Scientist: The target is a TonB family protein from Pseudomonadota, possibly just one domain of it. What is the site like?

Colleague: It combines strands, helices and a long stretch of loop near the N-terminus. All structures and binding outcomes we discuss are computed, and none is measured.

Scientist: The target sequence is: MSARVIANVMPELPESLRDKPLEATVVVRFAIAADGNATATLIQATPDPRINQWLLGVFKHWRFFPALRDNAPVASTLEIRQPVSVQ

The binder is a nanobody, and it starts as: QVKLEESGGGSVQTGGSLRLTCAASGRFIFPPPMGWFRQAPGKEREFVSGIGSAFEETGYADSVKGRFTISRDNAKNTVDLQMNSLKPEDTAIYYCAAGNNFVLVTSPSDFAYWGQGTQVTVSS

This is the structural model for those sequences.
């Protein structure tokens, strides 16, 4: 059974980061431990390093139900494609 | 300021089709989860269909599975509900809703923003 993200509230982008409009899709890889804690890496980032750092801050707080093998939690990875719009 | 505006409601006969559209405005950094709810006279507002943000997972109430299809158009900032094989029991006010979570949610309390509603009437 694959890992599933536990719902998290979407934070608002700080106004200080809205000075340059941007449309991008990021690819985030999560390395998910058996306890559901995860680390996040931007495999595909935006062109704006400030947005990238903020995004990593958002995704590092995601929690997961871990993957199961034979009814036991196991480490796993998950990649997502996340659209991002700065207006 | 987030605003949601529904369109596409109206009257049709049993077996007919309607397409509802919800246009969202606001400065969303991520596409929000979106849902359609409905409320018939004298009944509670009930979940109809929803689409998630991070995984674009879709969900449907059992009463509409196979007849309704939800879809999202990120270029237009819209979410559509295609309603086929309509029945009189589908008659209700249909509300668009948007949440502030990354995943599909189905309870009205999980949604922060609501449209004004659009009437759908299905006659015998």
């Amino acid at each position: 059974m694959s890992a599933r993200v536990i719902a998290n509230v979407m934070p608002e982008l700080p106004e200080s980061l809205r000075d340059k409009p941007l449309e991008a899709t990021v690819v985030v890889r999560f390395a998910i431990a058996a306890d559901g804690n995860a680390t996040a890496t931007l495999i595909q980032a935006t062109p704006d390093p400030r947005i990238n750092q903020w995004l990593l801050g958002v995704f590092k707080h995601w929690r997961f139900f871990p993957a199961l093998r034979d009814n036991a939690p196991v480490a796993s990875t998950l990649e997502i494609r996340q659209p991002v719009s700065v207006q | 300021q987030v605003k949601l505006e529904e369109s596409g409601g109206g009257s049709v006969q049993t077996g007919g089709s309607l397409r509802l559209t919800c246009a969202a405005s606001g400065r969303f950094i991520f596409p929000p989860p979106m849902g359609w709810f409905r409320q018939a006279p004298g009944k509670e507002r009930e979940f109809v269909s929803g689409i998630g943000s991070a995984f674009e997972e879709t969900g449907y109430a059992d009463s509409v599975k196979g007849r309704f299809t939800i879809s999202r158009d990120n270029a237009k900032n819209t979410v559509d509900l295609q309603m086929n094989s309509l029945k009189p029991e589908d008659t209700a006010i249909y509300y668009c809703a948007a949440g502030n979570n990354f995943v599909l949610v189905t309870s009205p309390s999980d949604f922060a923003y609501w449209g004004q509603g659009t009437q759908v009437t299905v006659s015998s």

Numbering is sequential along each chain, with no antibody scheme. The first design is F30A, in the binder's CDR1. What does Phe30 touch?

Colleague: It sits among the target's Met10, Trp54, Leu55, Gln82 and Val84. The replacement is predicted to destabilize the complex severely, and no reliable binding arrangement emerges. A methyl group probably leaves this largely hydrophobic pocket unfilled.

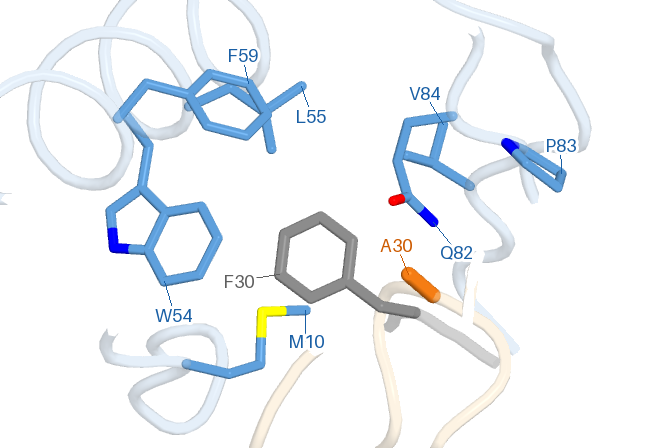
F30A by target Met10, Trp54, Leu55 and Val84, with the old side chain gray, the new one orange and target residues blue. Each close-up shows one of several predicted models, with close polar atoms joined by dashes; the discussion ignores those that don't recur across predictions.

Scientist: What about its neighbor, with I29R?

Colleague: Ile29 rests against the target's Leu13, Trp54 and Val84, and its backbone hydrogen-bonds to that of Ser85. Arginine is expected to hurt badly. The binder's placement becomes uncertain, plausibly because a long, charged side chain suits this greasy patch poorly.

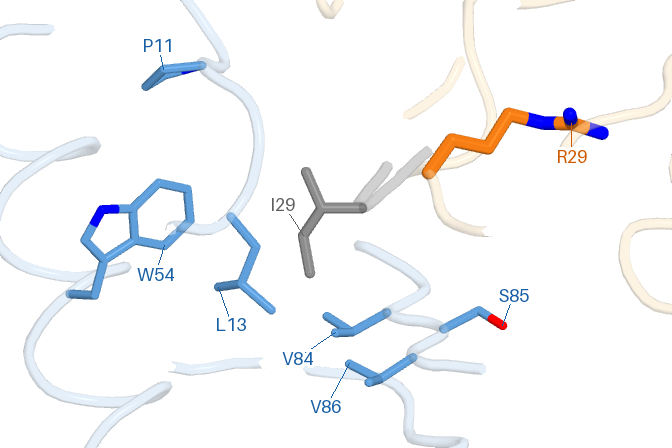
I29R with target Leu13, Trp54, Val84 and Ser85.

Scientist: Further along CDR1, Pro33 leans on the target's Met10. How does P33Y fare?

Colleague: It is predicted to destabilize the complex. Tyrosine only grazes Met10, and while the binder's Arg27 gains the target's Gln87, its Phe102 loses Pro11. Proline's compact, rigid ring may hold the loop in a better shape.

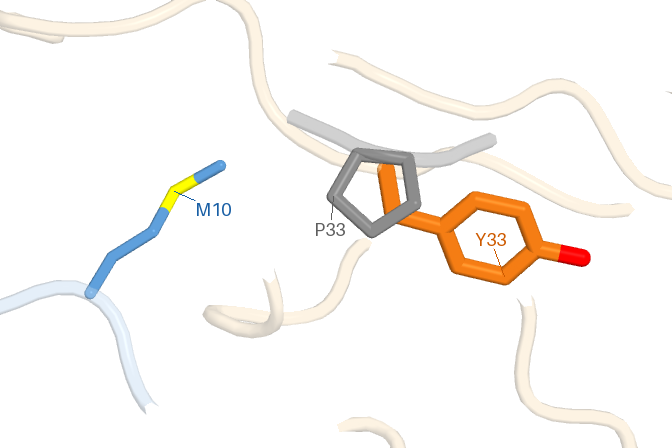
P33Y with target Met10.

Scientist: In CDR3, what does N100F do?

Colleague: Asn100 forms a backbone-to-backbone hydrogen bond with the target's Met10. A large destabilization is predicted, with no trustworthy pose. Phenylalanine has the same backbone groups, so I suspect its bulk keeps the chains from lining up.

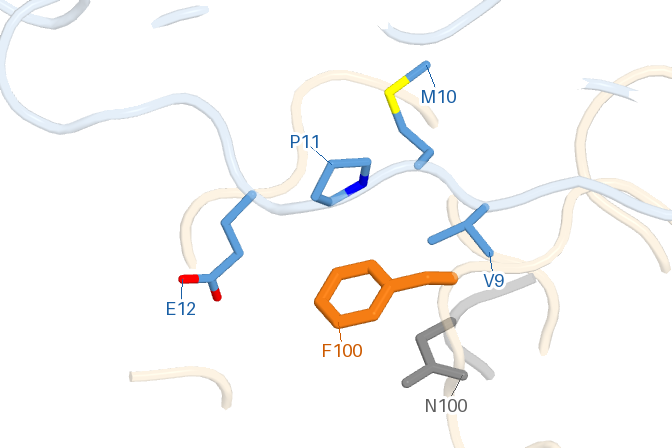
N100F with target Val9, Met10, Pro11 and Glu12.

Scientist: Gly26, in CDR1, only brushes the target's Gln87. And G26K?

Colleague: That is expected to hurt greatly, leaving the pose unresolved. The contacts don't explain it, though glycine can adopt backbone angles that lysine disfavors, and the loop may need them.

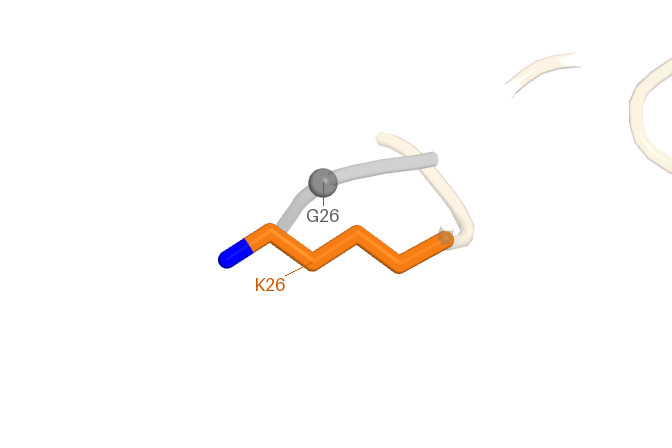
G26K, with no target residue near enough to be drawn.

Scientist: Back at Phe30, in the pocket by the target's Met10 and Trp54, what happens with F30Y?

Colleague: The complex is predicted to be strongly destabilized, and no dependable pose is found. Tyrosine adds only a hydroxyl, which may lack room or a polar partner. Together with the alanine result, this suggests a pocket that needs filling with something nonpolar and closely fitted.

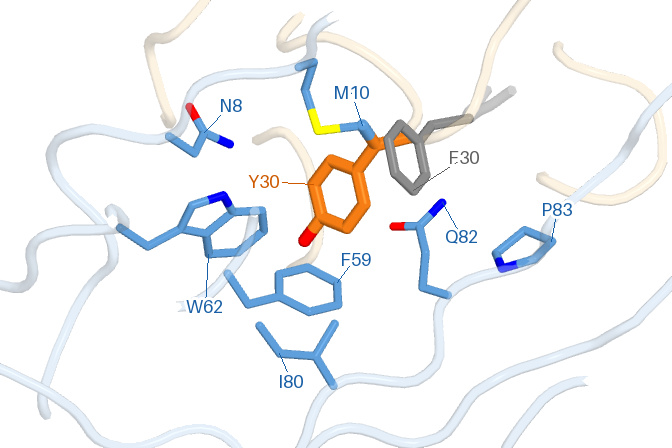
F30Y with target Met10, Phe59, Trp62 and Gln82.

Scientist: In CDR2, Phe55 contacts the target's Val5, Trp62, Leu78 and Ile80. What about F55Q?

Colleague: Predicted stability is about the same, so the parent sequence stays. Glutamine lies against the target's Arg81 instead, making hydrogen bonds that include one between backbones. The binder's Ser53 also gains a hydrogen bond to Gln82, while its Arg27 loses one to Arg18. New polar contacts may make up for the lost hydrophobic ones.

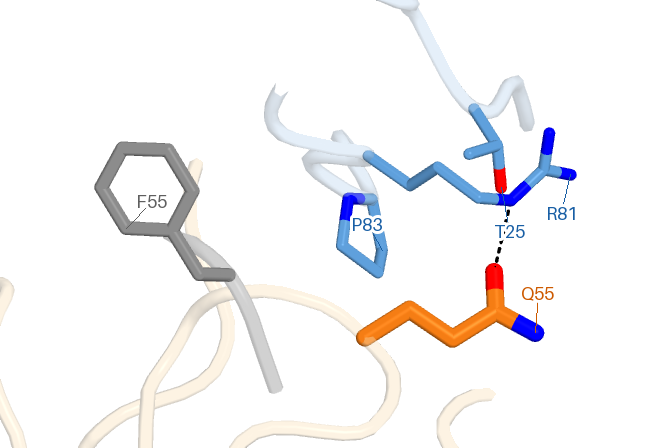
F55Q with target Thr25, Arg81 and Pro83, the old binder overlaid on the new pose.

Scientist: What does N101K do in CDR3?

Colleague: Asn101 only skims the target's loop from Ala7 to Met10. The replacement is predicted to stabilize the complex, so it enters the parent sequence. Lysine settles against Asn8 and Val9. No salt bridge appears, so the benefit likely comes from its long hydrocarbon stem lying along the loop.

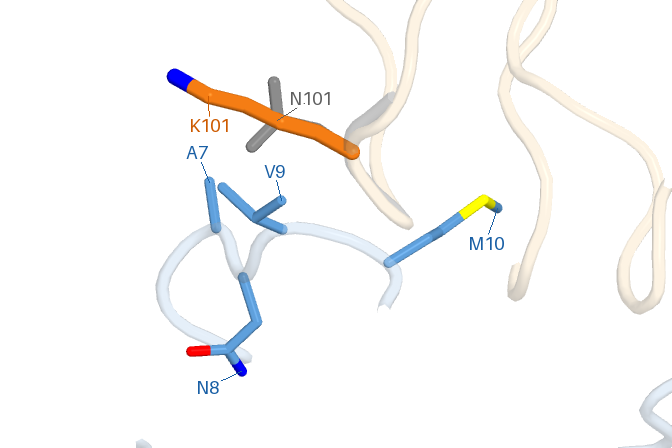
N101K with target Ala7, Asn8, Val9 and Met10.

Scientist: Ser53, in CDR2, lightly touches the target's Met10 and Gln82. How does S53N compare with that new parent sequence?

Colleague: It is expected to hurt. Asparagine makes fuller contact with Met10, so the contacts alone don't account for the result. Perhaps pressing a polar amide against methionine costs more in lost hydration than it returns.

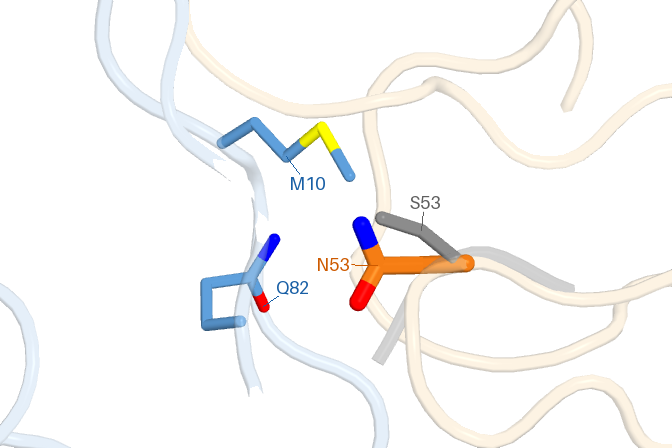
S53N with target Met10 and Gln82.

Scientist: And P31I, in CDR1, where proline rests on the target's Pro83?

Colleague: This one is expected to help, and it joins N101K in the parent sequence. Ile31 keeps the Pro83 contact and adds backbone hydrogen bonds to Gln82 and Pro83. Proline has no backbone NH to donate, so replacing it probably lets the loop pair with the target's strand. The binder's Phe30 now also reaches Pro11 and Val58, its Pro32 takes over the Met10 contact from Pro33, and its Phe55 loses Leu78.

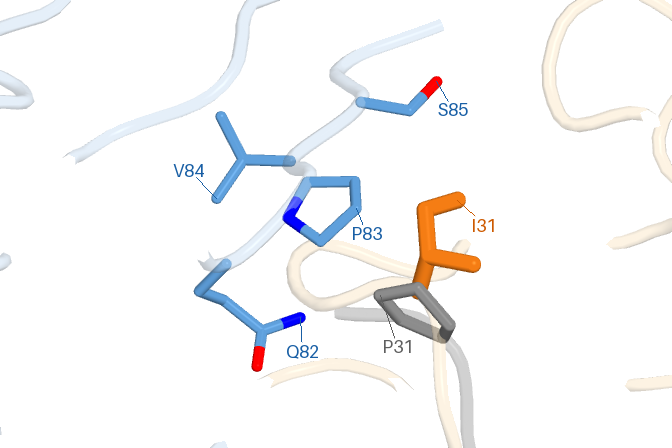
P31I with target Gln82, Pro83, Val84 and Ser85.

Scientist: How about A54W, in CDR2?

Colleague: In the current parent sequence, Ala54 nestles against the target's Ile80 and Gln82, with a backbone hydrogen bond to the backbone of Arg81. Tryptophan is predicted to destabilize the complex drastically, and the binder's position can't be pinned down. So close to the strand, there is probably no room for an indole ring.

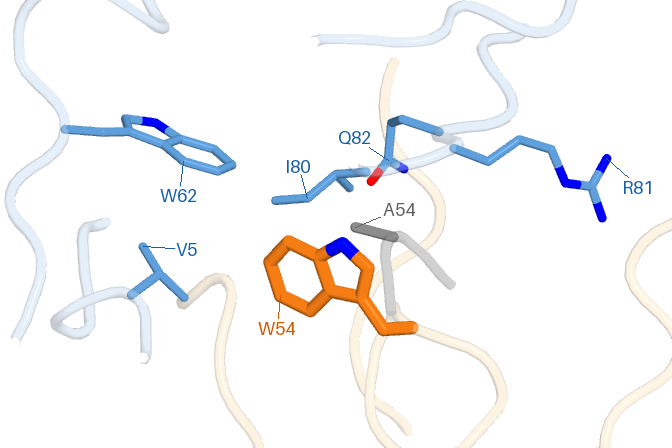
A54W with target Trp62, Ile80, Arg81 and Gln82.

Scientist: In CDR3, Phe102 touches the target's Asn8, Met10, Pro11, Phe59, Trp62 and Gln82, and bonds backbone to backbone with Asn8. What does F102I do?

Colleague: It is expected to hurt a great deal. Isoleucine contacts Val5, Trp62 and Ile80, and the Asn8 hydrogen bond is gone. CDR1 shifts too, with Phe30 trading the target's Pro11 and Val84 for Phe59. A shorter, branched side chain seems unable to span the space the flat ring fills.

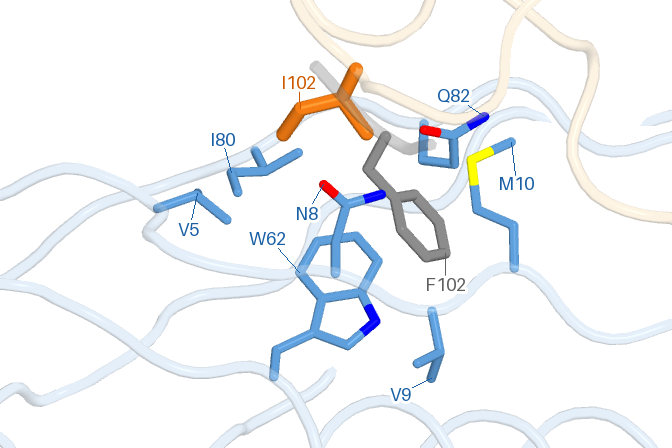
F102I with target Val5, Asn8, Met10, Trp62 and Ile80.

Scientist: And F102Y, in the same space between the target's loop and Trp62?

Colleague: The prediction is a destabilized complex, though less so than with isoleucine. Tyrosine keeps Asn8, Met10 and Trp62, but loses Pro11, Phe59, Gln82 and the backbone hydrogen bond. The ring likely preserves part of the fit, while the hydroxyl prevents it from seating as phenylalanine does.

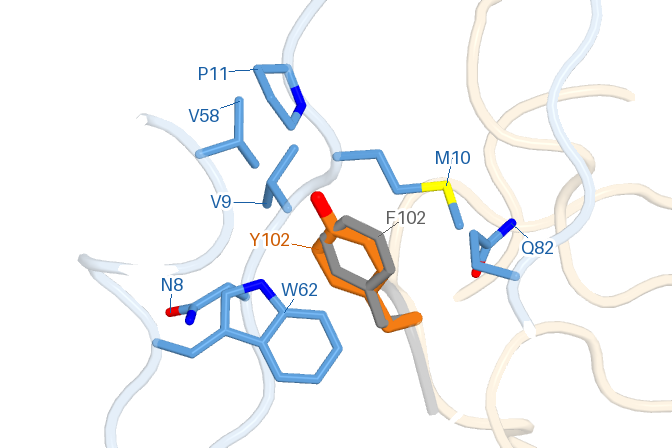
F102Y with target Asn8, Met10, Pro11 and Trp62.

Scientist: Ile29 now lies against the target's Glu12, Leu13 and Trp54, still bonded to the Ser85 backbone. What about I29V?

Colleague: It is expected neither to help nor to hurt, and isoleucine stays. Valine loses Glu12 but retains Leu13, Trp54 and the hydrogen bond. Unlike arginine, it offers a branched nonpolar surface, which appears to be enough.

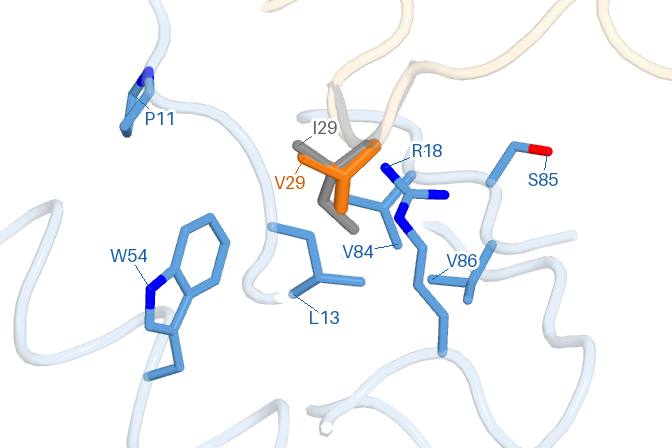
I29V with target Leu13, Trp54, Val84 and Ser85.

Scientist: What does A54P do, where alanine lies along the target's strand from Ile80 to Gln82?

Colleague: It is predicted to destabilize the complex. Proline touches Trp62 instead, the Arg81 hydrogen bond disappears, and the binder's Ile31 loses its bond to Gln82. Proline's missing NH and constrained backbone may spoil the pairing. Considering tryptophan as well, this position seems to need a small residue with an ordinary backbone.

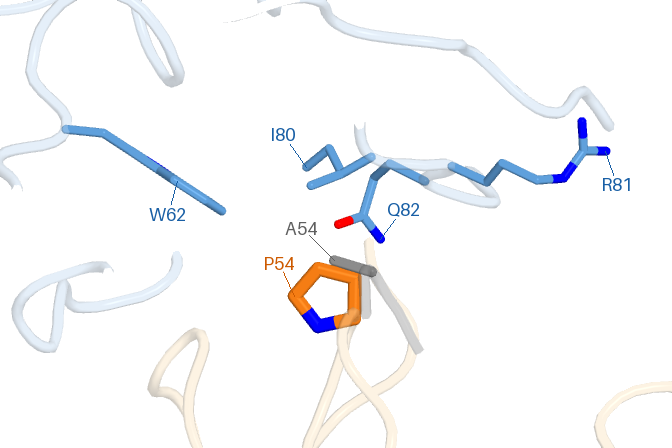
A54P with target Trp62, Ile80, Arg81 and Gln82.

Scientist: How does F102L fare, in place of the ring that reaches from the target's Asn8 to Phe59 and Trp62?

Colleague: A large loss of stability is predicted. Leucine keeps only Asn8 and Trp62, without the backbone hydrogen bond, and the binder's Ala54 loses Ile80 and its bond to Arg81. As with isoleucine, hydrophobicity without the ring's shape seems insufficient.

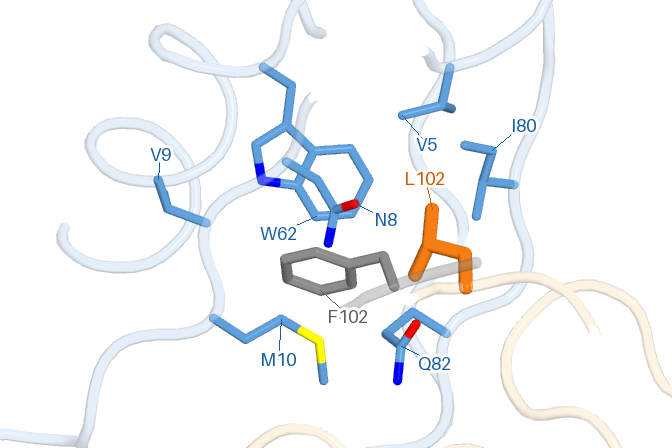
F102L with target Asn8, Met10, Trp62 and Ile80.

Scientist: And F102E, where phenylalanine meets the target's Met10, Phe59 and Trp62?

Colleague: Glutamate is expected to hurt severely, and it yields no credible pose. It removes the ring and would put a charge among mostly nonpolar residues, probably at a high cost in lost hydration.

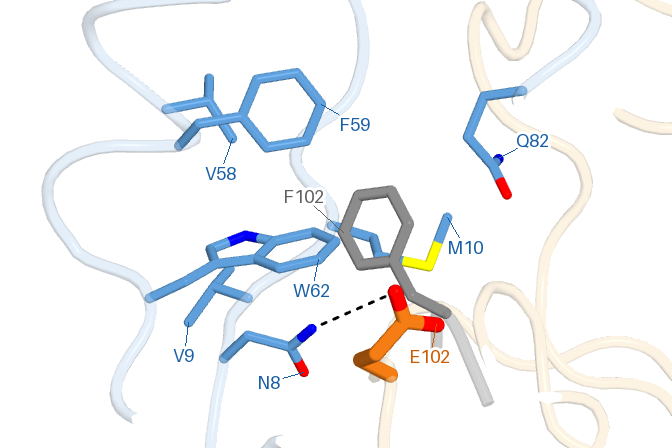
F102E with target Met10, Val58, Phe59 and Trp62.

Scientist: Glu56, in CDR2, has only a glancing contact with the target's Arg81. What about E56W?

Colleague: The replacement is predicted to destabilize the complex. Tryptophan finds no lasting contact with the target, and the Met10 contact passes from the binder's Pro32 back to Pro33. The cause is unclear, but the edit may give up a weak attraction to Arg81 and leave a large ring exposed.

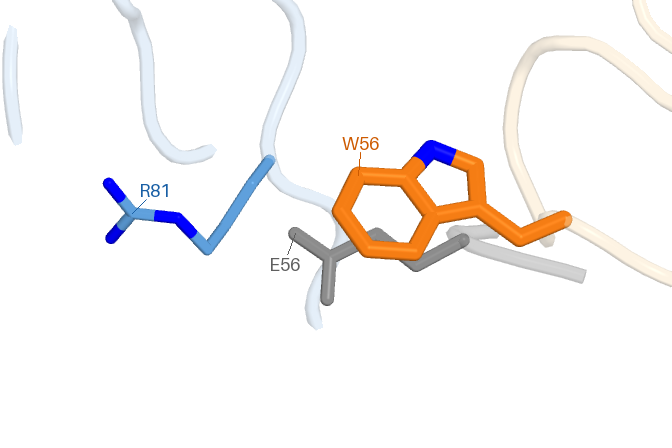
E56W with target Arg81.

Scientist: In CDR1, Phe28 just brushes the target's Arg18 and Ser85. What does F28Y do?

Colleague: It is predicted to leave stability essentially unchanged, so it isn't carried forward. Tyrosine lies more closely against Ser85. This position seems peripheral enough to accept a hydroxyl, unlike positions 30 and 102.

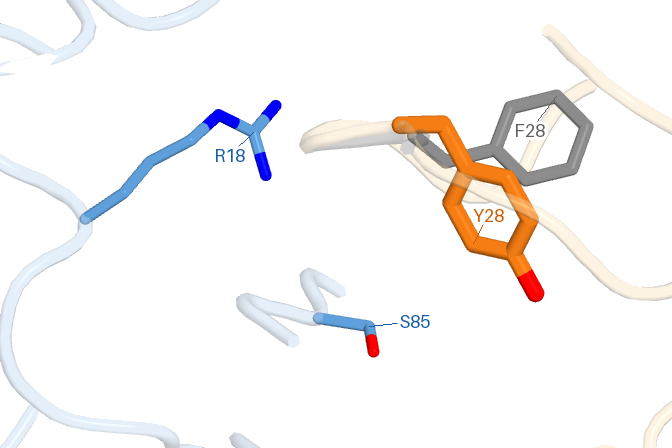
F28Y with target Arg18 and Ser85.

Scientist: Which design is best overall?

Colleague: The one carrying N101K and P31I. It is predicted to form a more stable complex than the starting nanobody, and its interface is modelled with confidence, though whether it really binds is unknown.

Its sequence is: QVKLEESGGGSVQTGGSLRLTCAASGRFIFIPPMGWFRQAPGKEREFVSGIGSAFEETGYADSVKGRFTISRDNAKNTVDLQMNSLKPEDTAIYYCAAGNKFVLVTSPSDFAYWGQGTQVTVSS

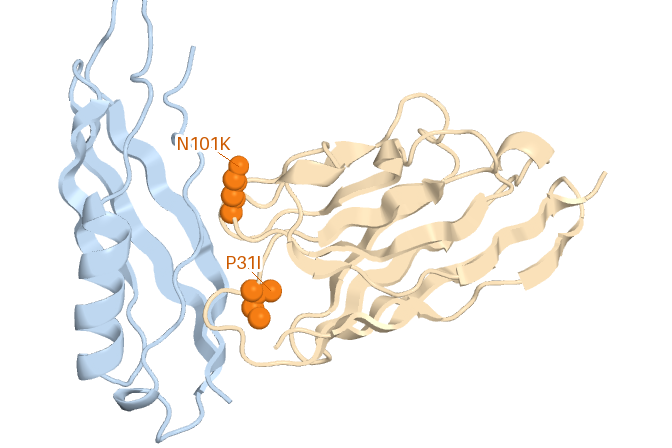
The whole final complex, with the target pale blue, the binder pale orange and the side chains that differ from the start as orange spheres.

Scientist: So what does this target want from a binder?

Colleague: The predictions favor phenylalanines at binder positions 30 and 102, filling the hydrophobic surface around the target's Met10, Trp54, Phe59 and Trp62. Beside them, position 29 suits a branched nonpolar residue, either isoleucine or valine.

They also favor backbone pairing. Binder positions 29, 31 and 54 hydrogen-bond along the target's strand from Arg81 to Ser85, with isoleucine preferred to proline at 31 and a small alanine at 54. Positions 100 and 102 pair with the target's loop at Met10 and Asn8, and a lysine at 101 lies along it. Arg27 forms a salt bridge with the target's Glu15 in the final model, but no replacement tests its value.

There is some freedom at binder positions 28 and 55, while Gly26, Pro33, Ser53 and Glu56 are each preferred to the larger residue tried. The predictions argue against charge at 29 or 102, smaller side chains or added hydroxyls at 30 and 102, bulky rings at 54 or 100, and proline where the backbone has to pair with the target's strand.